# Side-chain replacements in a nanobody against RidA

The target was the enamine deaminase RidA from Actinomycetes.

Target sequence: MRNPTPVTSPAIGPAAGPYSPAVRVGDLLFVSGQGPFRPDGSQAGPTFHDQAEAVFDNIAALAAEAGTSLAHAVRIGCYLSTLAHFAEWNEACQRRLSAPHPARTTVPVALPGFDIEVDAVLWIPPASEDAASEDAAR

Starting nanobody, numbered sequentially along the chain: QVQLQESGGGLVQAGGSLRLSCAASGNTISNYRMGWYRQAPGKEREFVAGIGLGGTNYADSVKGRFTISRDNAKNTVYLQMNSLKPEDTAVYYCAAIGGGPASAYWGQGTQVTVSS

Backbone model:
């Protein structure tokens, strides 16, 4: 019996309220919105590029704890301080994500002192699939 | 449900010191990324100091003058502010930086005013 299980990362720390940093249900990892914060408590920036990199690093840290990666993103929700960042957001997705590209929503919202927050759903591949791919490449 | 309450702000002359406290309740802060931020009138909120697993970090404008620390027994984070300058005048906010929307868990703020 597989109940939903919470997922955390040492880089992220535990939840500060009534949520989980991520939740695994079967082959899917649901990742709470991540802001541009670093493990030492500092905020990335001031550029949008630096903030987006920190956000994706946080999602990647949670993904790694569940045995997956950003390459397996299937859904991305993005919350921008302004749509003036939309082109930069597309560049960050192209840099950090893989084809096939995840289903995506991008909206402007009020954010307290930063420009981007991102939630995600990632597919968790079976461990034997990774081993088979490695063997095939030899 | 982390709840944060700042205290220790006030009026101080340039060159003086203040110690801010951020008392946490509703959860233990020992494993959280914690930060101090400030907002001066007409400016955006800016990072001041952070403490996380494995380290601390400071904005360049406060490095060498401010020290962040954590007392896990009291579930409290501190900001020791020395050699204060008028440009340090702001509302100071404590933040619990979790793995998501909890990065928006802020205290109500405490006013620091540095007179010349």
């Amino acid at each position: 019996m597989r109940n939903p299980t919470p997922v955390t990362s040492p880089a992220i720390g535990p939840a500060a309220g009534p949520y989980s940093p991520a939740v695994r249900v079967g082959d899917l990892l649901f990742v709470s919105g991540q802001g541009p914060f670093r493990p030492d408590g500092s905020q990335a920036g001031p550029t949008f590029h630096d903030q987006a990199e920190a956000v994706f690093d946080n999602i990647a840290a949670l993904a790694a704890e569940a045995g997956t990666s950003l390459a397996h993103a299937v859904r991305i929700g993005c919350y921008l301080s302004t749509l003036a960042h939309f082109a930069e957001w597309n560049e960050a997705c192209q840099r950090r994500l893989s084809a096939p590209h995840p289903a995506r929503t991008t909206v402007p919202v009020a954010l307290p002192g930063f420009d981007i927050e991102v939630d995600a759903v990632l597919w968790i591949p079976p461990a034997s699939e990774d081993a088979a791919s490695e063997d095939a490449a030899r | 449900q982390v709840q944060l309450q700042e205290s220790g702000g006030g009026l101080v002359q340039a060159g003086g010191s203040l110690r801010l406290s951020c008392a946490a309740s509703g959860n233990t802060i020992s494993n959280y990324r914690m930060g101090w931020y400030r907002q001066a009138p007409g400016k955006e909120r800016e990072f001041v100091a952070g403490i996380g697993l494995g380290g601390t970090n400071y904005a360049d404008s406060v490095k060498g003058r401010f020290t962040i620390s954590r007392d896990n027994a009291k579930n409290t984070v501190y900001l020791q502010m020395n050699s204060l300058k008028p440009e340090d005048t702001a509302v100071y906010y404590c933040a619990a930086i979790g793995g998501g929307p909890a990065s928006a868990y802020w205290g109500q703020g405490t006013q620091v005013t540095v007179s010349s």

All structures and binding outcomes here were predicted by computer, and none was measured.

## Ser103Arg

The first variant placed arginine at binder Ser103, a CDR3 residue that rested against target Phe37. The predicted effect on binding was negative, and the starting sequence remained the working design. The variant could not be placed reliably on the target, possibly because a long, charged side chain did not fit where serine had.

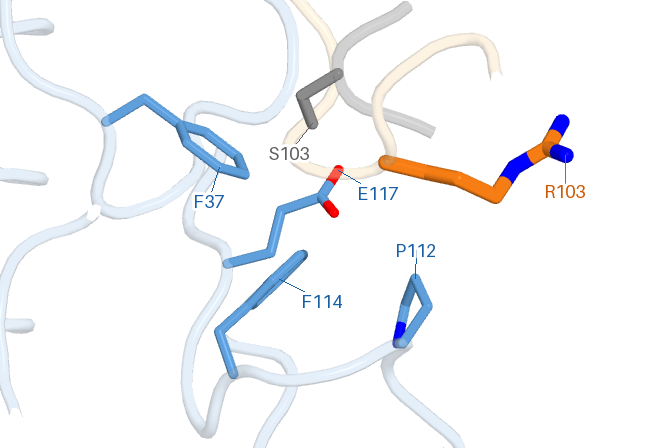
Ser103Arg overlaid on the earlier pose near target Phe37, Pro112, Phe114 and Glu117, with the old side chain gray, the new one orange and target residues blue. These views use one predicted model apiece and draw its polar contacts as dashes; only those that persist from model to model count as bonds in the text.

## Gly99Phe

Binder Gly99, in CDR3, hydrogen-bonded through its backbone to target Gln34. With phenylalanine there, predicted affinity worsened sharply, and the replacement was dropped. No dependable binding geometry emerged. The ring may have been too bulky, or the loop may have needed the backbone freedom of glycine.

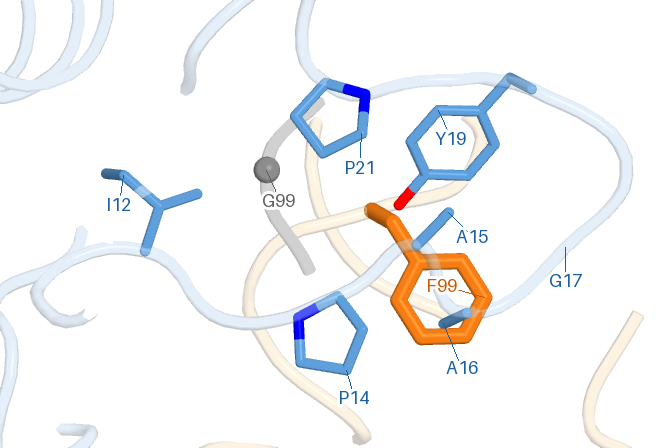
Gly99Phe overlaid on the earlier pose near target Ile12, Pro14, Ala16 and Tyr19.

## Ala96Thr

Binder Ala96, at the base of CDR3, only grazed target Ala16. Given threonine instead, the nanobody was expected to bind worse, so alanine was kept. The variant's position on the target was uncertain. So faint an original contact did not explain the loss, although a branched side chain might have disturbed the loop's base.

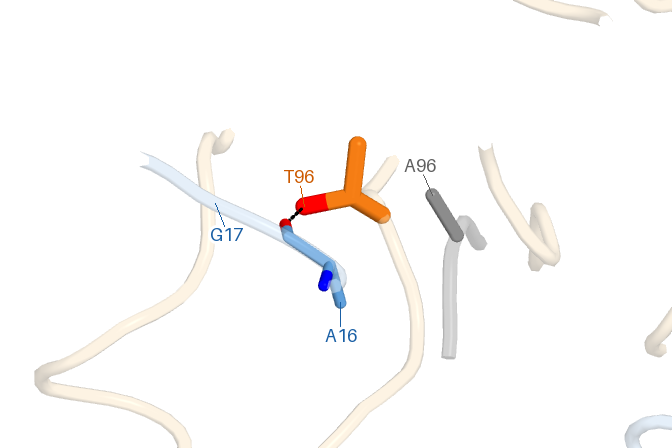
Ala96Thr with target Ala16 and Gly17.

## Tyr32Val and Ala102Met

Binder Tyr32, in CDR1, lay along target Pro14, Ala15 and Ala16 and hydrogen-bonded to the Ala15 backbone. Binder Ala102, in CDR3, brushed target Tyr19. Replacing them with valine and methionine, respectively, left a much stronger predicted binder, which became the working design.

Val32 retained only the contact with target Pro14, while Met102 reached target Pro112, a suitable partner for a flexible, nonpolar side chain. Binder Asn27 now touched target Ala16, and binder Ser103 hydrogen-bonded to target Glu117. Backbone bonds from binder Gly52 to target Asp40 and binder Gly99 to target Gln34 disappeared. The loops appeared to have resettled favorably, but neither replacement could be credited alone.

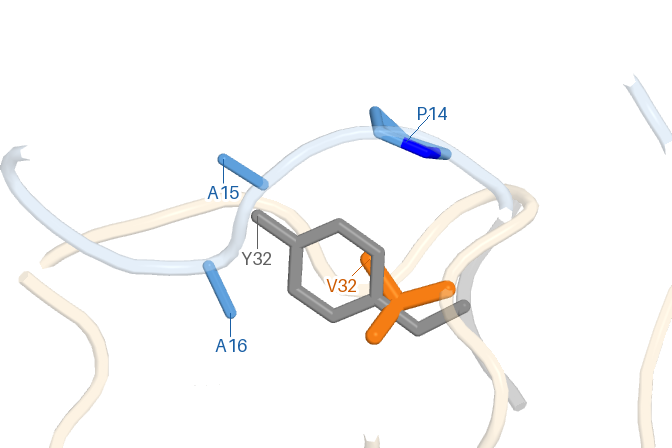
Tyr32Val with target Pro14, Ala15 and Ala16.

## Asn57His and Ile97Trp

Binder Asn57, in CDR2, hydrogen-bonded to target Asp40 and touched target Ser42, while binder Ile97, in CDR3, sat against target Phe37. In the variant with histidine and tryptophan at these positions, the modelled interaction was greatly weakened, and the pair was discarded.

His57 kept Ser42 but lost Asp40, and Trp97 spread across target Gln34, Gly35 and Phe37. New contacts formed with target Gln43, but the links from binder Met102 to target Pro112 and binder Ser103 to target Glu117 broke. Either the lost Asp40 bond or displacement of CDR3 by the large ring could have contributed.

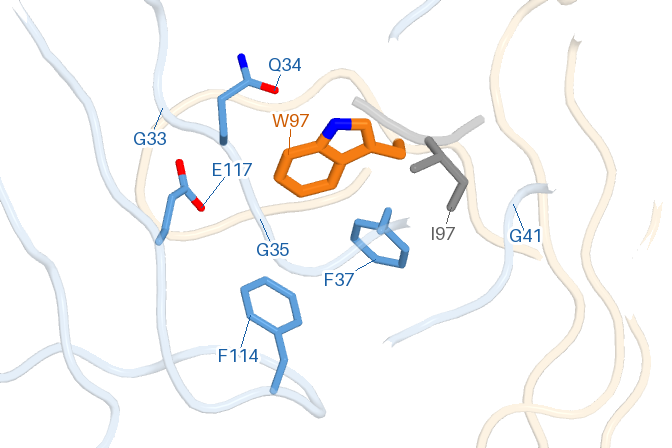
Ile97Trp with target Gln34, Gly35, Phe37 and Glu117.

## Pro101Ser

Binder Pro101, in CDR3, made marginal contact with target Glu117. Versus the working design, the serine variant was predicted to bind worse and was set aside. Ser101 formed a hydrogen bond to Glu117, but binder Ser103 lost its own, and binder Met102 left target Pro112. Proline's rigidity may have held these neighbors in position.

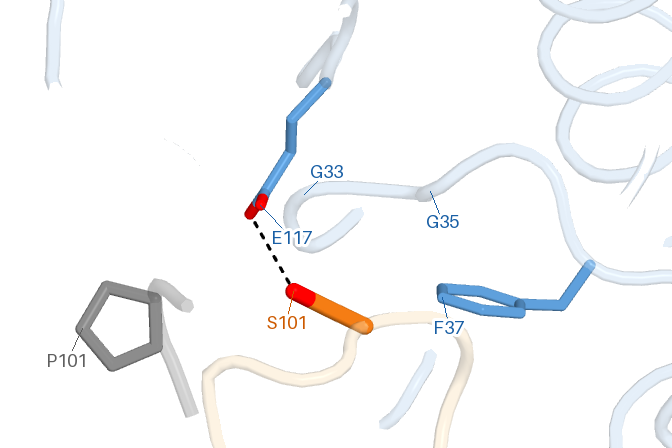
Pro101Ser, with the earlier binder overlaid on the new pose, near target Gly35, Phe37 and Glu117.

## Gly54Gln and Gly100Glu

Binder Gly54, in CDR2, skimmed target Pro39 and Asp40, and binder Gly100, in CDR3, skimmed target Tyr19 and Glu117. The computed effect of introducing glutamine at 54 and glutamate at 100 was negative, and neither was retained.

Gln54 settled against Pro39 and Glu100 against Tyr19, but binder Ser103 lost its bond to Glu117. Placing an acid near that target glutamate was plausibly unfavorable, although the two replacements were not separated.

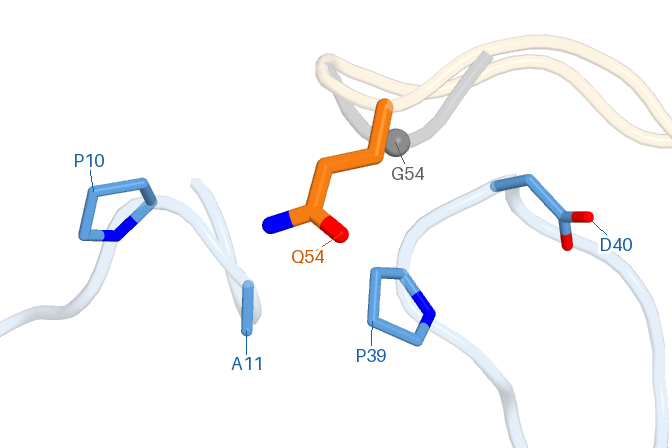
Gly54Gln with target Pro10, Ala11, Pro39 and Asp40.

## Gly52Pro

Binder Gly52, in CDR2, lay at the fringe of target Pro39 and Asp40. Proline was substituted, and predicted affinity fell steeply, so glycine stayed.

Pro52 touched Asp40, but the adjacent binder Ile51 lost its backbone bond to that residue. In CDR1, Val32 left target Pro14 and Arg33 lost its bond to the target Phe37 backbone. Proline's constrained backbone probably distorted CDR2 and shifted CDR1, a cost that new CDR3 bonds to target Gln34 and Glu117 did not offset.

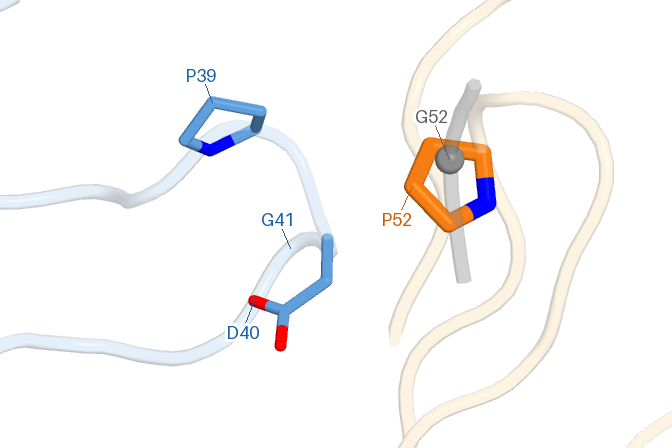
Gly52Pro with target Pro39, Asp40 and Gly41.

## Ile51Met

Binder Ile51, in CDR2, shared a backbone-to-backbone hydrogen bond with target Asp40. With methionine in its place, the nanobody was expected to bind better, and this variant became the working design.

The Asp40 bond persisted. In the binder framework, Tyr37 gained hydrogen bonds to the backbone of target Gly41 and Gln43, and Phe47 met Gly41, while CDR2 Asn57 released target Ser42. Because the methionine side chain added no contact itself, the benefit was probably indirect, perhaps a closer seating of the framework against this target loop.

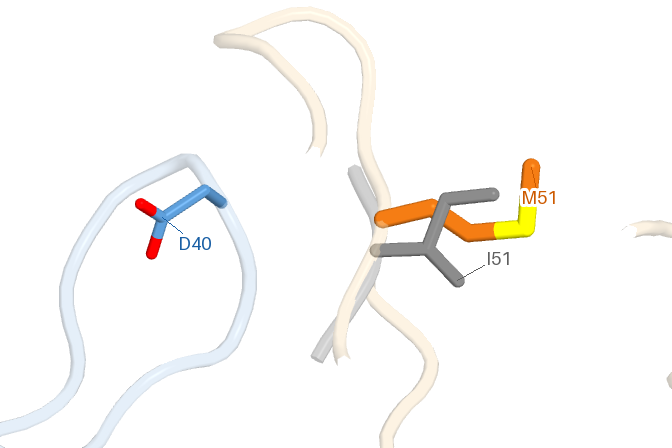
Ile51Met with target Asp40.

## Gly54Leu

Binder Gly54, now in faint contact with target Pro10 and Pro39, was replaced by leucine. This left a stronger predicted binder and was carried into the working design. Leu54 nestled against target Pro10, Ala11 and Pro39, with no contacts gained or lost elsewhere. It likely covered a nonpolar patch that glycine had left open.

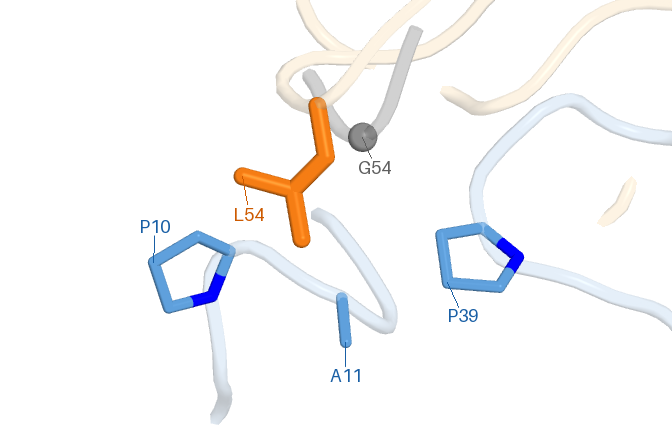
Gly54Leu with target Pro10, Ala11 and Pro39.

## Asn57Asp

Binder Asn57 still touched and hydrogen-bonded to target Asp40. In the aspartate variant, the predicted interaction was weakened, and asparagine was retained.

Asp57 contacted target Asp40 and Ser42, but the hydrogen bond gave way to a close approach of negative charges. Binder Tyr37 also traded its bonds to the target backbone for one to the Gln43 side chain. Since the two residues are similar in size, charge repulsion and loss of the amide donor were the likely causes.

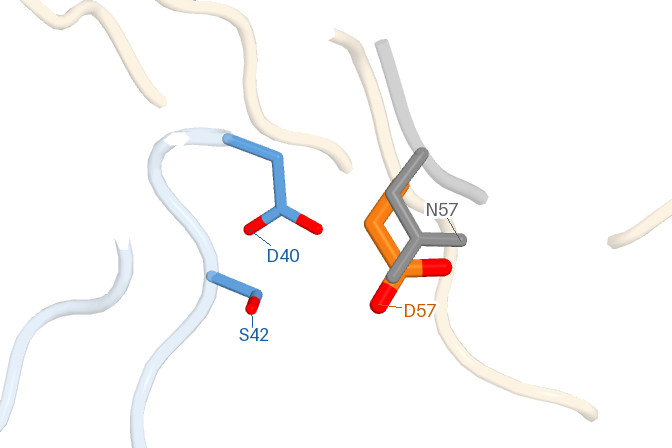
Asn57Asp with target Asp40 and Ser42.

## Leu54Gly and Ile97Trp

This variant returned binder Leu54, which covered target Pro10, Ala11 and Pro39, to glycine. It also put tryptophan at binder Ile97, which touched target Phe37 and Gly41. Against the working design, it was predicted to bind far worse and was not kept.

Gly54 exchanged the nonpolar contacts for a backbone bond to Pro39, and Trp97 held only Phe37. Binder Arg33, Tyr37 and Phe47 lost contacts with target Arg38, Gln43 and Gly41, respectively. Removing leucine undid an earlier gain, and tryptophan may have added crowding, but its share was not isolated.

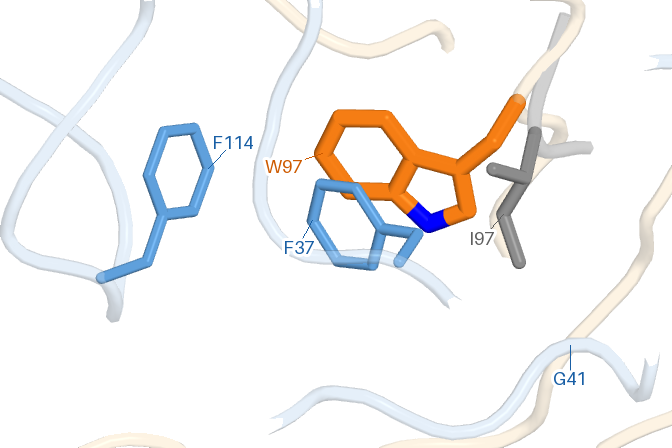
Ile97Trp with target Phe37, Gly41 and Phe114.

## Ile97Leu

Binder Ile97, against target Phe37 and Gly41, was next changed to leucine. The predicted effect on binding was about neutral, and the working design kept isoleucine. Leu97 preserved both contacts, with some gains and losses around binder CDR1 and Tyr37. The site apparently accepted either branching pattern in an aliphatic side chain of this size.

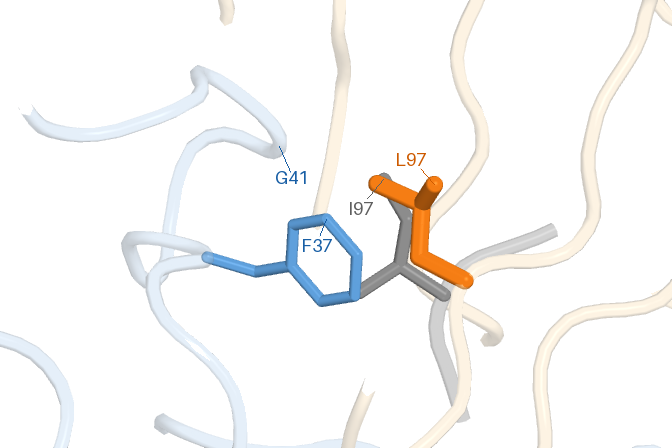
Ile97Leu with target Phe37 and Gly41.

## Ile97Asp

Aspartate then replaced binder Ile97 beside the same target residues, Phe37 and Gly41. Computed affinity worsened greatly, and the variant was discarded. It yielded no trustworthy arrangement of the complex. Burying a carboxylate against an aromatic ring would probably cost hydration without supplying a polar partner.

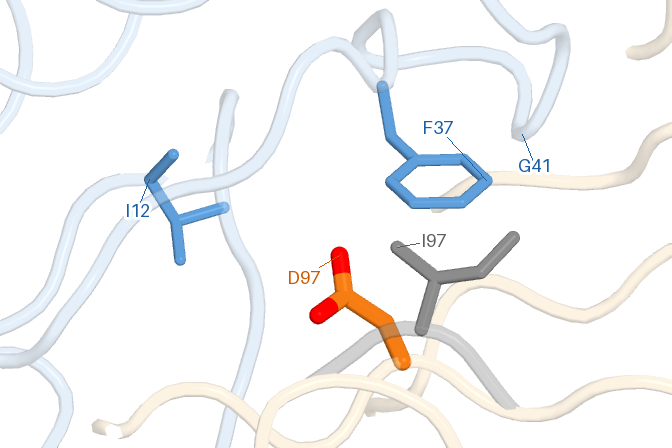
Ile97Asp overlaid on the earlier pose near target Ile12, Phe37 and Gly41.

## Gly100Ser

Binder Gly100 lightly touched target Tyr19, Ser32, Gly33 and Glu117. Given serine there, the nanobody was expected to bind worse, so glycine remained. Ser100 merely brushed Tyr19, while binder Met102 and Ser103 parted from target Pro112 and Phe114, respectively. Together with the earlier variant containing Glu100, this suggested that a side chain here unsettled CDR3.

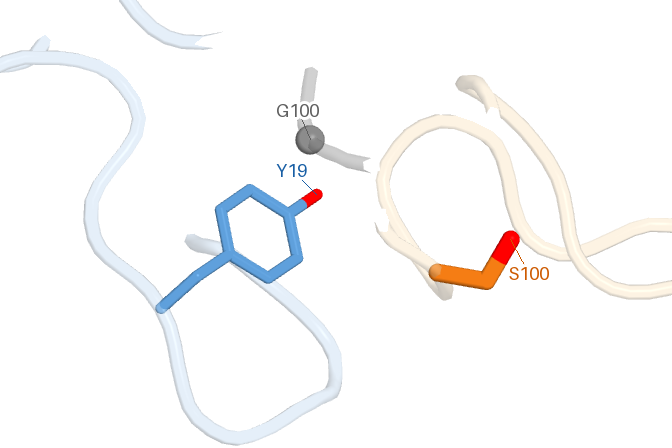
Gly100Ser, with the earlier binder overlaid on the new pose, near target Tyr19.

## Gly98Arg

Binder Gly98, in CDR3, hydrogen-bonded through its backbone to target Tyr19. Arginine at this position left a much weaker predicted binder and was not adopted. Arg98 leaned on Tyr19 without that bond, and binder Val32 gained contact with target Ala16. These modest changes did not fully explain the large loss, though crowding or a poorly accommodated charge may have contributed.

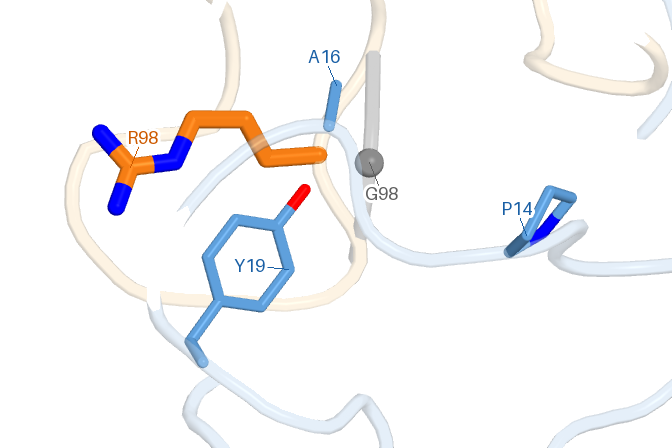
Gly98Arg with target Pro14, Ala16 and Tyr19.

## Ile97Thr

Threonine was substituted for binder Ile97, the neighbor of target Phe37 and Gly41. In this variant, the modelled interaction was severely weakened, and isoleucine stayed.

Thr97 reached only Phe37. Binder Arg33 moved against target Phe37 and Arg38 and lost its bond to the target Ile12 backbone, while binder Met102 left target Pro112. Threonine branches like isoleucine but is smaller and polar, so the site seemed to depend on sufficient nonpolar volume.

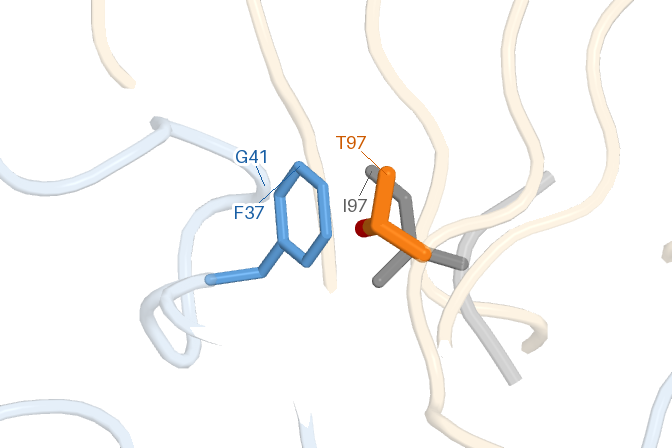
Ile97Thr with target Phe37 and Gly41.

## Ser103Lys

Binder Ser103 hydrogen-bonded to target Glu117 and the Gly35 backbone while sitting against target Phe37 and Phe114. Compared with the working design, its lysine variant was predicted to bind worse and was dropped.

Lys103 made no persistent target contact, and binder Met102 lost target Pro112. No salt bridge to Glu117 appeared. As with arginine, a long cation seemed unsuited to a space that held a small hydroxyl group.

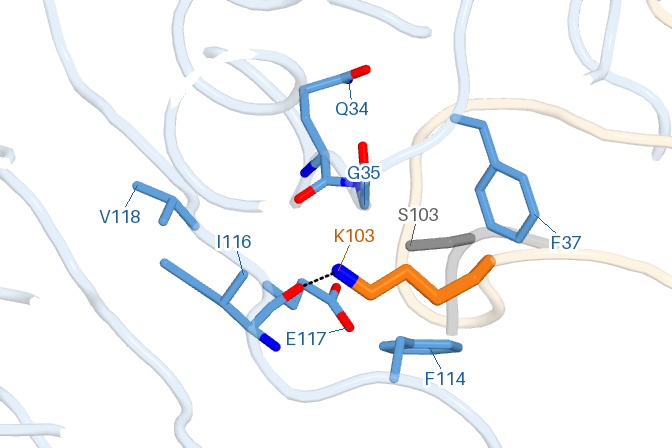
Ser103Lys with target Gly35, Phe37, Phe114 and Glu117.

## The resulting design and the target's preferences

The best design carried Tyr32Val, Ile51Met, Gly54Leu and Ala102Met. It was predicted to bind far better than the starting nanobody, with a confidently modelled interface.

Final sequence: QVQLQESGGGLVQAGGSLRLSCAASGNTISNVRMGWYRQAPGKEREFVAGMGLLGTNYADSVKGRFTISRDNAKNTVYLQMNSLKPEDTAVYYCAAIGGGPMSAYWGQGTQVTVSS

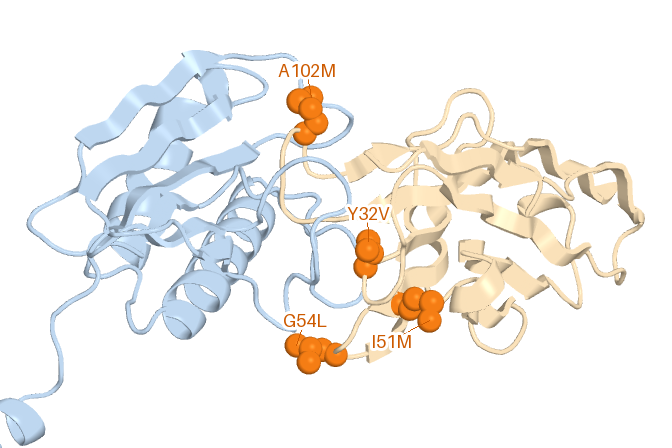
The whole final complex, with the target pale blue, the binder pale orange and side chains that differ from the start as orange spheres.

The predictions favored nonpolar side chains matched in size to the target's loops. These were isoleucine or leucine at binder position 97 against target Phe37 and Gly41, and leucine at 54 over target Pro10, Ala11 and Pro39. Binder Val32 and Met102, facing target Pro14 and Pro112, were favored as a pair, and Met51 appeared to help indirectly.

The favored polar contacts came from compact, neutral binder residues: Asn57 at target Asp40, and Ser103 at target Gly35 and Glu117. Binder Arg33 and Tyr37 also hydrogen-bonded to the target backbone, although neither was varied.

The predictions also favored keeping binder Ala96, Pro101 and the glycines at 52, 98, 99 and 100, probably to preserve loop shape and close approach. They disfavored an acid facing target Asp40, long cations at binder position 103, and small polar or acidic residues at 97. Tryptophan at 97 was suspect, though tested only alongside other replacements. A new local contact was generally no advantage when established contacts were lost around it.